# Fitting a minibinder to phosphoribosyl-ATP diphosphatase

The target is phosphoribosyl-ATP diphosphatase from Pseudomonadota.

Target sequence: MTNQDKVQEFMETFGQTVQSYPGFPERETLDLRLELIQEEVAELIAGVAKKDFENVAKELVDILYVVYGMGHSLGINLDQCFAEVHRSNMSKLEDGRVLYRPDGKVMKGKYYSPAVLEGIIGQP

Starting binder: DDDDERLQKIARTQLRSMASLFKAMKENGTLTDKSRKRIKKSAGPLLDYLGSVDDEDDEEIKEFKKEMNE

Predicted complex (target, then binder):
Amino acid sequence: MTNQDKVQEFMETFGQTVQSYPGFPERETLDLRLELIQEEVAELIAGVAKKDFENVAKELVDILYVVYGMGHSLGINLDQCFAEVHRSNMSKLEDGRVLYRPDGKVMKGKYYSPAVLEGIIGQP
Amino acid sequence: DDDDERLQKIARTQLRSMASLFKAMKENGTLTDKSRKRIKKSAGPLLDYLGSVDDEDDEEIKEFKKEMNE
Repeated sequence: MTNQDKVQEFMETFGQTVQSYPGFPERETLDLRLELIQEEVAELIAGVAKKDFENVAKELVDILYVVYGMGHSLGINLDQCFAEVHRSNMSKLEDGRVLYRPDGKVMKGKYYSPAVLEGIIGQP
Repeated sequence: DDDDERLQKIARTQLRSMASLFKAMKENGTLTDKSRKRIKKSAGPLLDYLGSVDDEDDEEIKEFKKEMNE
């Protein structure tokens, strides 16, 4: 089971909205999903402020959990979107090497192509 | 030090985002008792970290802090 599948299993078990089609859910669901993400980010920040390394690790996983949760509520296959974004990010390489700007930032190599999610996410 | 100032700015930005969503949920009628409790639990450590009263708080932040301290 992938992490995306584990989060779907949790949501279905506890009666949370999982959409099989892409689209914005009811306002109540959308507001709840935004709230959950904000809460985990707040807890991550607090963990960093306390220098509580174990809690930071836990809150990072909670952020992953609620992000996948919002993906399921929107009917988005985040793992497929992630693979396309990863392909795009890796296309910054030129001949297997990272190119750097004079300021030290990663350059987009000549083969760079931006991520295209339209076919993955479908139509709402 | 400078690292603490930066982290405090990040915490204030997050607190502002939470206050804005909290207000929107109240206005939309989507704020439940469960959400109020979760928000209070999660905002508390940020408020404790920022501890000192910030005179630069706007009305939205002041109202949110009032709700979190009731």

Every structure and binding outcome here is a computational prediction, and none comes from an assay.

## The helices facing target Glu35 and Gln38

Problem: If a variant with S17R, M25E, S42V and L46R were built, would it be expected to outbind the template (the best design so far, initially the starting binder)?

Solution: Probably not; it would fall far short, and the template stays. No reliable pose emerges, so causes are inferred. Glu25 brings negative charge to where Met25 touched target Asp31, Val42 cannot make Ser42's hydrogen bond to target Glu43, and Arg46 puts a charge where Leu46 met nonpolar target Ala42 and Ile45. Arg17 adds bulk near target Gln38.

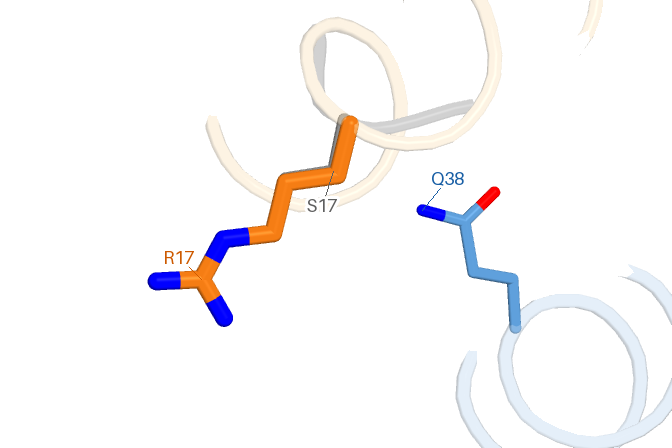
S17R near target Gln38, overlaid on the template's pose, with the old side chain gray, the new one orange and target residues blue. Dashes in these pictures mark polar contacts in a single prediction; a bond that most other predictions lack is treated as absent in the text.

Problem: Do M18L and M25K leave predicted binding intact?

Solution: No, they impair it. In helix 1 of the template, Met18 lies against target Gln38 and Ala42, and Met25 against target Asp31. Lysine might seem a natural partner for aspartate, but the variant's placement is uncertain and no salt bridge can be claimed.

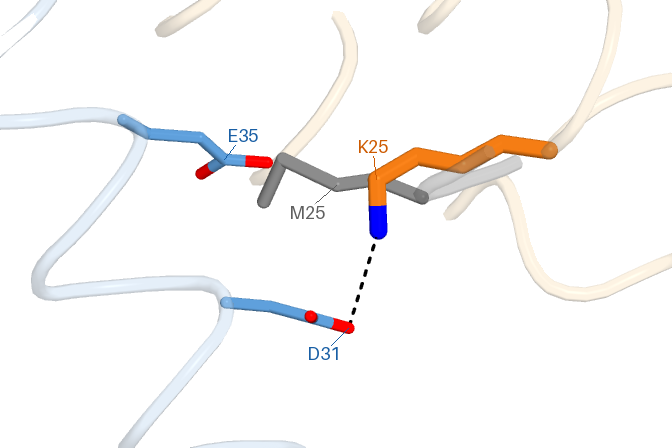
M25K with target Asp31 and Glu35.

Problem: Judge the variant with S17N, L21F, S35R and R38Y: does predicted binding drop?

Solution: Yes, it drops, and the binding mode is unresolved. Tyrosine cannot replace the salt bridges from binder Arg38, in helix 2, to target Glu35 and Glu39. Larger side chains may also disturb Ser35's hydrogen bond to target Glu35, Ser17's backbone bond to target Gln38, and Leu21's seat among target Leu34, Glu35 and Gln38.

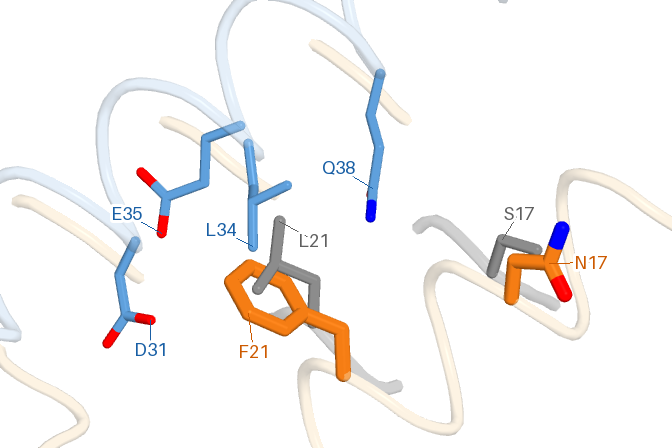
L21F and S17N with target Asp31, Leu34, Glu35 and Gln38.

## Around target Val41, Ala42 and Ile45

Problem: Before Q14H and K23R go on an order sheet, are they predicted to hurt binding?

Solution: No, they actually help, and this variant becomes the template. Like glutamine, His14 in helix 1 hydrogen-bonds to the backbone of target Gln38 and touches Val41, Ala42 and Ile45. Its ring also rests against Gln38, a plausible source of the gain, though K23R, which has no lasting target contact, came with it. Elsewhere, binder Leu46 reaches target Ala46, while Ser42 loses its packing against target Glu43.

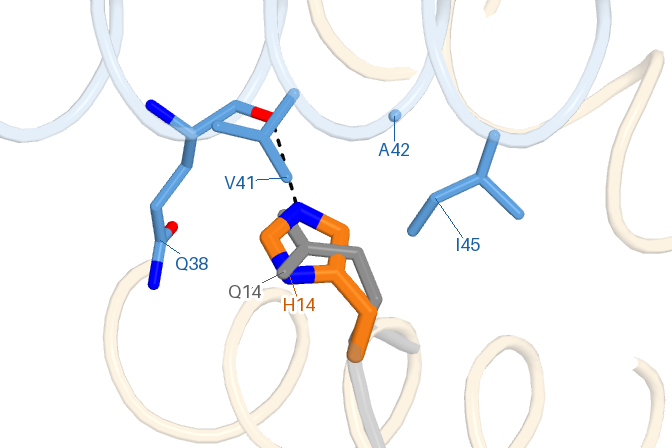
Q14H with target Gln38, Val41, Ala42 and Ile45.

Problem: Do L7I and H14I make the modelled binder stickier?

Solution: No, far less sticky. Ile14 still meets target Val41, Ala42 and Ile45, but its hydrocarbon side chain cannot hydrogen-bond to Gln38. Ile7 keeps target Ala49 and loses Val48. The binder's backbone bond to Gln38 also shifts from Ser17 to Met18. Position 14 may need a polar group as well as a nonpolar face, though the changes cannot be separated.

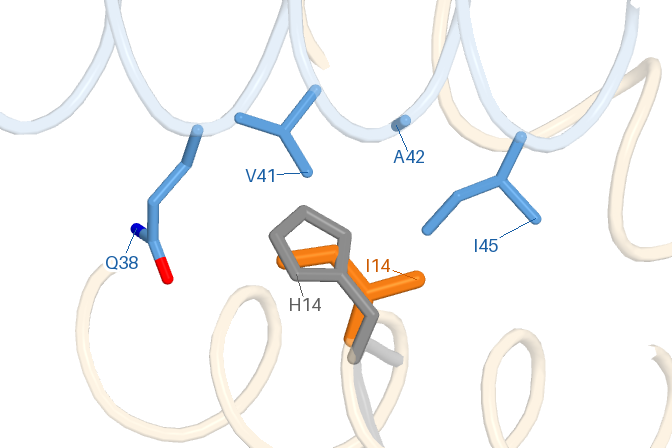
H14I with target Gln38, Val41, Ala42 and Ile45.

Problem: Would a variant with D1S, A11L, S35Y and L46M be expected to beat the template?

Solution: Probably not; it would trail badly, with no dependable pose. Binder Ala11 only grazed target Ile45, and leucine may crowd Leu46, which covered target Ala42, Ile45 and Ala46 before becoming methionine. Tyr35's hydroxyl is probably too far out to reproduce serine's bond to target Glu35. Asp1 had no regular contact.

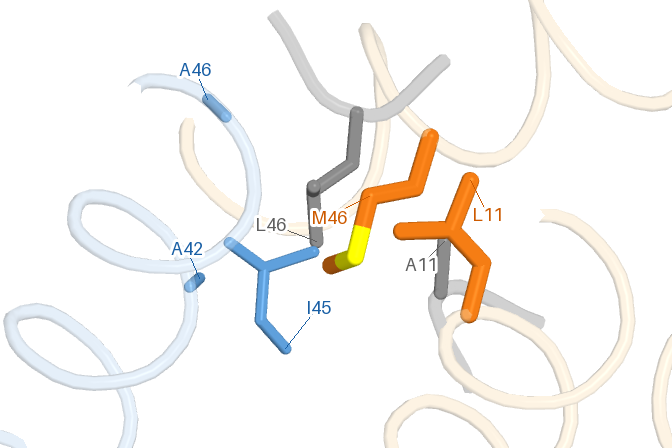
L46M and A11L with target Ala42, Ile45 and Ala46.

Problem: Do D4E, N28H, S42A and P45L leave predicted binding intact?

Solution: Yes, and they improve it, so all are carried into the template. In helix 2, Pro45 only brushed target Ala46, whereas Leu45 rests on both Glu43 and Ala46. Ala42 keeps serine's contact with target Glu39 but gives up the hydrogen bond to Glu43. Leucine and alanine also favor helices more than the residues they replace.

At the end of helix 1, His28 keeps asparagine's contact with target Arg27 and adds a hydrogen bond to Asp31. Binder Ile39 gains a backbone bond to target Glu39, Leu46 loses target Ala46, and position 4 stays out of contact. No single change can claim the gain.

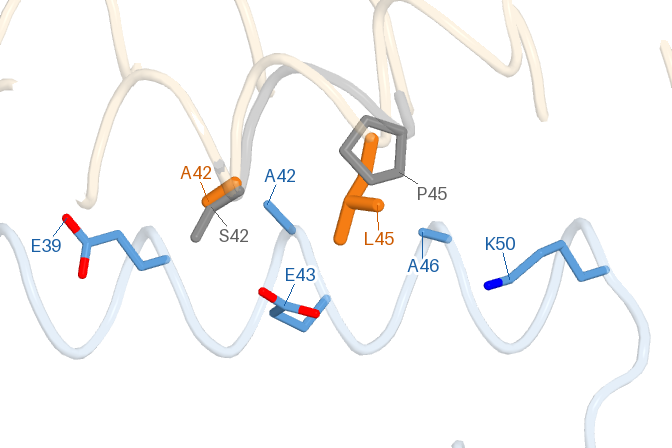
S42A and P45L with target Glu39, Ala42, Glu43, Ala46 and Lys50.

Problem: Judge M18F, L45F, L46I and Y49F together: does predicted binding drop?

Solution: Yes, steeply, and the binder has no clear placement. These changes look conservative, but rigid rings may not fit where Met18 met target Gln38 and Ala42, or where Leu45 met Glu43 and Ala46. Ile46 branches closer to the backbone than leucine, and Phe49 lacks tyrosine's hydroxyl beside target Ala49. Shape probably matters as much as hydrophobicity here.

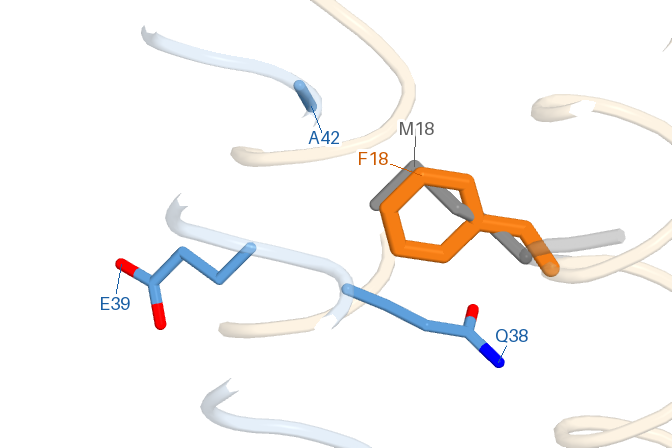
M18F with target Gln38, Glu39 and Ala42.

## Beside target Gln38 and Glu39

Problem: Before ordering D1N, R6A, T13N and S17A, should we expect them to hurt binding?

Solution: No, they are predicted to help, and all join the template. Binder positions 1, 6 and 13 have no persistent target contact before or after. Ala17 keeps the backbone hydrogen bond to target Gln38 but loses serine's side-chain bond. The contacts do not explain the gain, although alanine may steady helix 1.

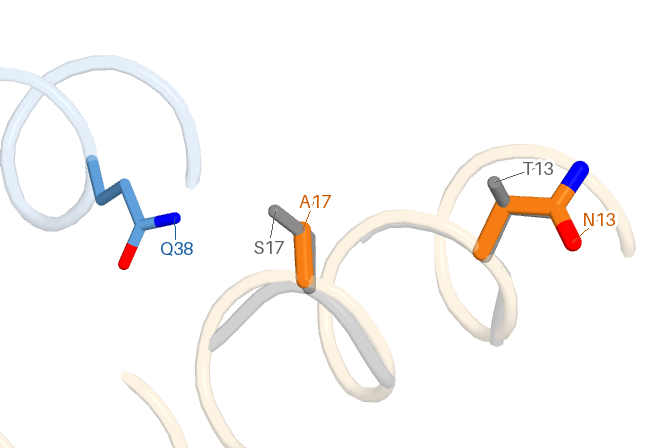
S17A and T13N with target Gln38.

Problem: Do A17R, I39Y, A42T and L46R make the modelled binder stickier?

Solution: No, much less sticky, and no trustworthy pose remains. Each change enlarges a contact residue: Ala17 by target Gln38, Ile39 by Glu35, Ala42 by Glu39, and Leu46 by Ala42 and Ile45. Crowding is plausible, as is the cost of burying Arg46's charge.

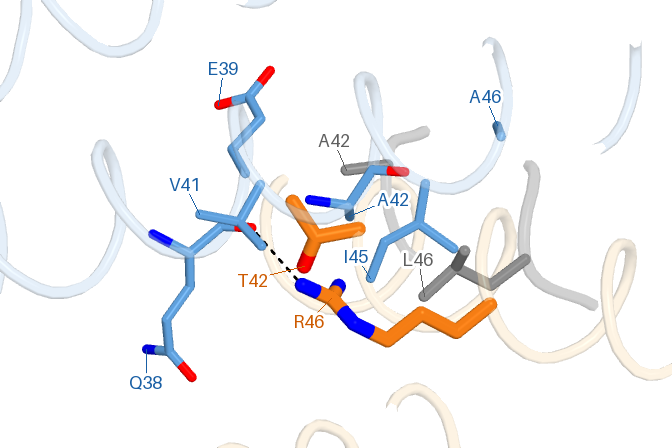
L46R and A42T with target Gln38, Glu39, Val41, Ala42, Ile45 and Ala46.

Problem: If built, would the I39M and E63Q variant be expected to outbind the template?

Solution: Probably not; they would be about even, so the template stays. Met39, like isoleucine, lies against target Glu35 and bonds to Glu39 through its backbone, which suggests either nonpolar side chain serves. Position 63, in helix 3, stays off the interface.

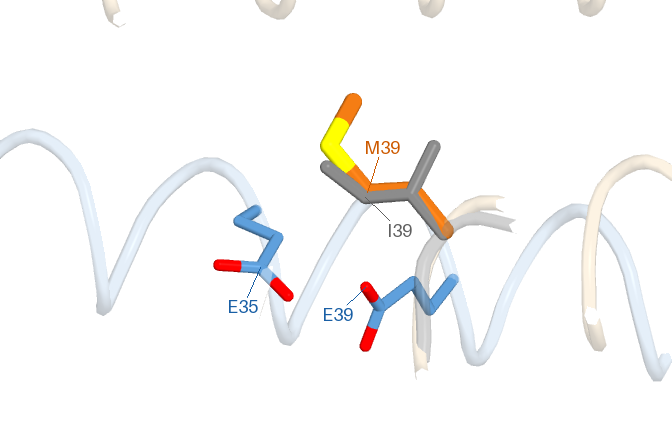
I39M with target Glu35 and Glu39.

## The ends of the interface and helix 3

Problem: Do L7E, M25L, S35Y and Y49F leave predicted binding intact?

Solution: No, they impair it severely, leaving the pose in doubt. Glu7 brings charge to where leucine met nonpolar target Val48 and Ala49, close to the contact made by binder Tyr49. At the other end, Leu25 may lack methionine's reach to target Asp31 and Glu35, and Tyr35 may crowd Glu35.

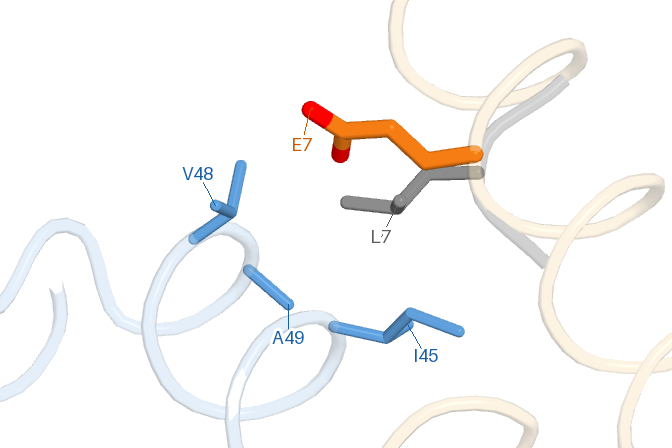
L7E with target Ile45, Val48 and Ala49.

Problem: Judge H14Q, H28R, I39M and Y49W: does predicted binding drop?

Solution: No, it holds steady, and the template is kept. Gln14 retains the hydrogen bond to target Gln38's backbone but loses histidine's packing there. Arg28 forms a salt bridge with target Asp31, yet sits near the like charge of Arg27. Trp49 extends from target Ala49 to Lys50, and Met39 matches isoleucine's contacts.

Meanwhile, binder Leu46 gains target Ala46, Leu7 loses Val48 and Ala49, and Met25 loses Glu35. Gains and losses may cancel.

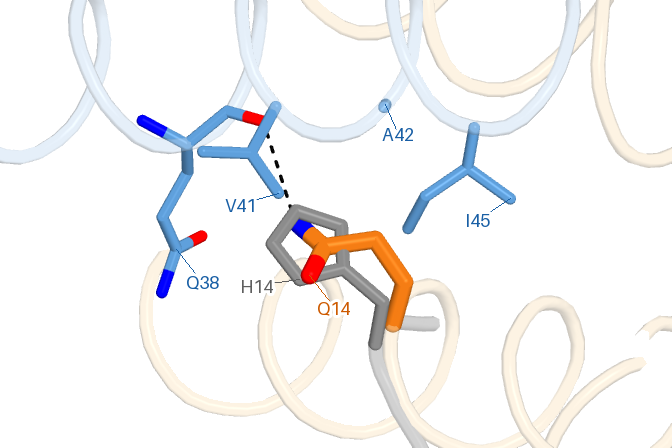
H14Q with target Gln38, Val41, Ala42 and Ile45.

Problem: Before E59P and I61V are ordered, are they predicted to hurt binding?

Solution: No, they are essentially neutral and are not adopted. Both positions lie in helix 3 without sustained target contact, so even proline appears to leave the interface undisturbed.

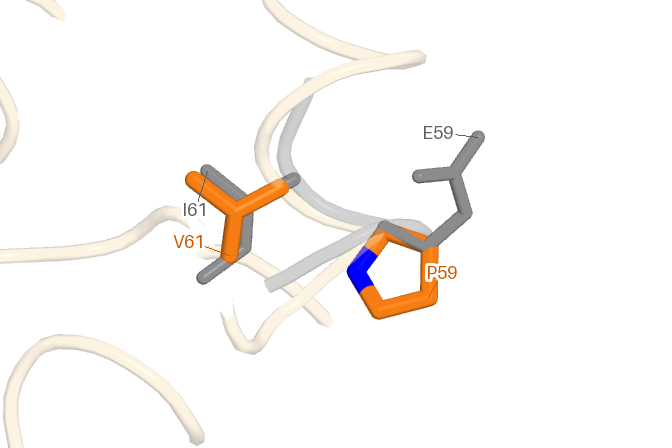
E59P and I61V, with no target residue close enough to draw.

## From target Asp31 to Ala46

Problem: Do L7I, M18L, L21T and L45W make the modelled binder stickier?

Solution: No, far less sticky. Thr21 keeps target Glu35 and hydrogen-bonds to Gln38, but loses leucine's packing against Leu34 and Gln38. Trp45, despite its size, keeps only target Glu43 and loses Ala46. Ile7 again misses target Val48, while Leu18 still touches Gln38. The backbone bonds from binder Ala17 and Ile39 also vanish. The new hydrogen bond seems a poor exchange for the lost fit.

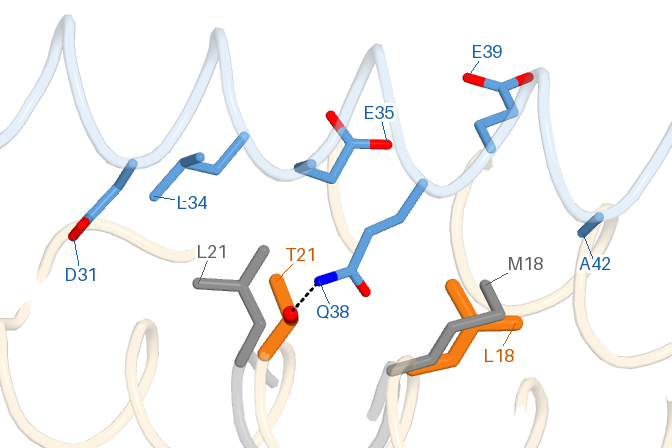
L21T and M18L with target Asp31, Leu34, Glu35, Gln38, Glu39 and Ala42.

Problem: Would a variant with T30H, S35N, I39R and L46Y be expected to beat the template?

Solution: Probably not; it would fall well behind, with no credible pose. Thr30, in the binder's loop, nestled against target Arg27, Glu28 and Asp31 and hydrogen-bonded to Asp31, a fit histidine may not reproduce. Asn35 and Arg39 could pair with target Glu35 in principle, but may be too large. So may Tyr46 against target Ala42 and Ile45.

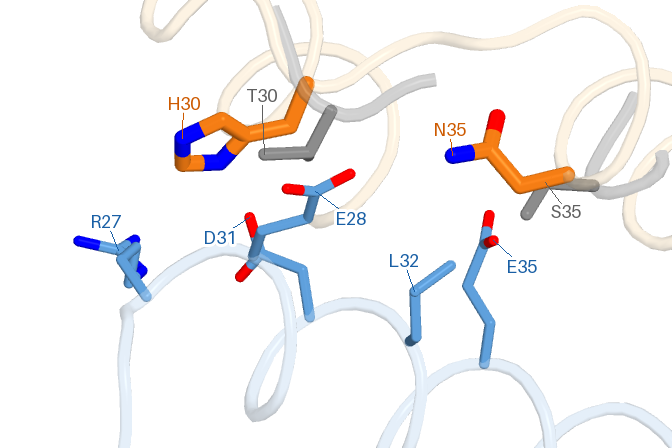
T30H and S35N with target Arg27, Glu28, Asp31, Leu32 and Glu35.

Problem: Do D33P and I39M leave predicted binding intact?

Solution: Yes, essentially untouched, so the template stands. Position 33, early in helix 2, has no stable target contact with either residue. Met39 again preserves the contacts with target Glu35 and Glu39, and binder Met25 slips off Glu35 at no evident cost.

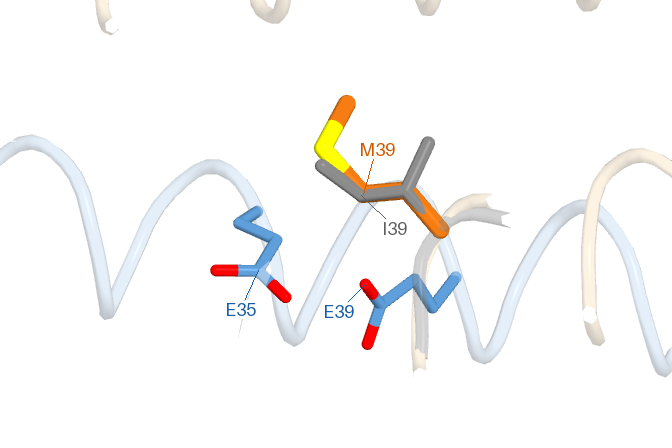
I39M beside target Glu35 and Glu39.

Problem: Judge L21A, S35G, L45G and L46F: does predicted binding drop?

Solution: Yes, sharply, and the pose cannot be trusted. Ala21 removes most of the side chain that met target Leu34, Glu35 and Gln38. Glycines erase Ser35's bond to target Glu35 and Leu45's contacts with Glu43 and Ala46, and may loosen helix 2. Phe46 may be too bulky for target Ala42 and Ile45.

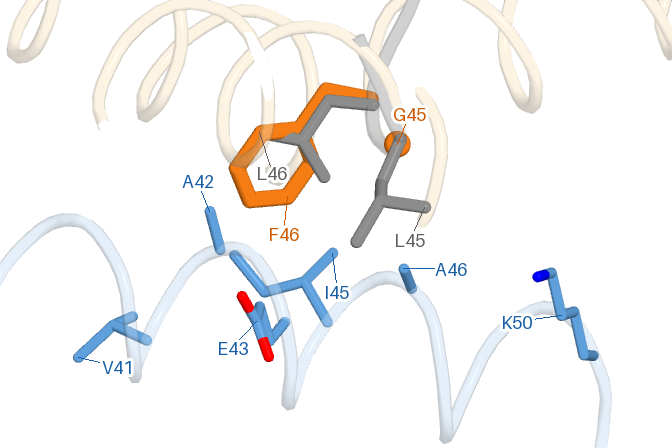
L46F and L45G, overlaid on the template's pose, with target Val41, Ala42, Glu43, Ile45, Ala46 and Lys50.

## What the target favors

The best design carries D1N, D4E, R6A, T13N, Q14H, S17A, K23R, N28H, S42A and P45L. It is predicted to bind far better than the starting binder, with a confidently modelled interface.

Final binder: NDDEEALQKIARNHLRAMASLFRAMKEHGTLTDKSRKRIKKAAGLLLDYLGSVDDEDDEEIKEFKKEMNE

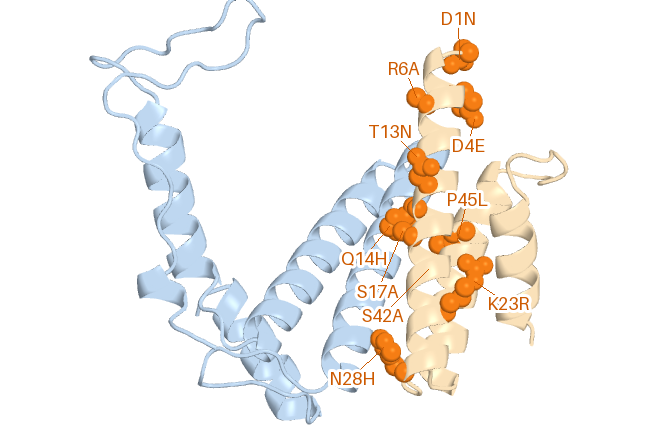
The final complex, with the target pale blue, the binder pale orange and side chains that differ from the start as orange spheres.

The predictions favor nonpolar side chains of matching shape along the target's helix. Binder Leu21 covers target Leu34, Ile10 and Leu46 meet Ile45, Leu45 reaches Ala46, and Leu7 and Tyr49 meet Ala49. Methionine suits binder positions 18 and 25, isoleucine or methionine suits 39, and small alanine suits 17 and 42.

They also favor well-placed polar groups: His14, or glutamine, for target Gln38's backbone, His28 and Thr30 for Asp31, Ser35 for Glu35, and Arg38 for Glu35 and Glu39.

Because changes came in groups, the warnings are inferences. Every variant replacing binder Met18, Leu21, Ser35 or Leu46 fared worse. The predictions argue against charge at binder position 7 or 46, a purely nonpolar residue at 14, and extra bulk at 17, 35 or 45.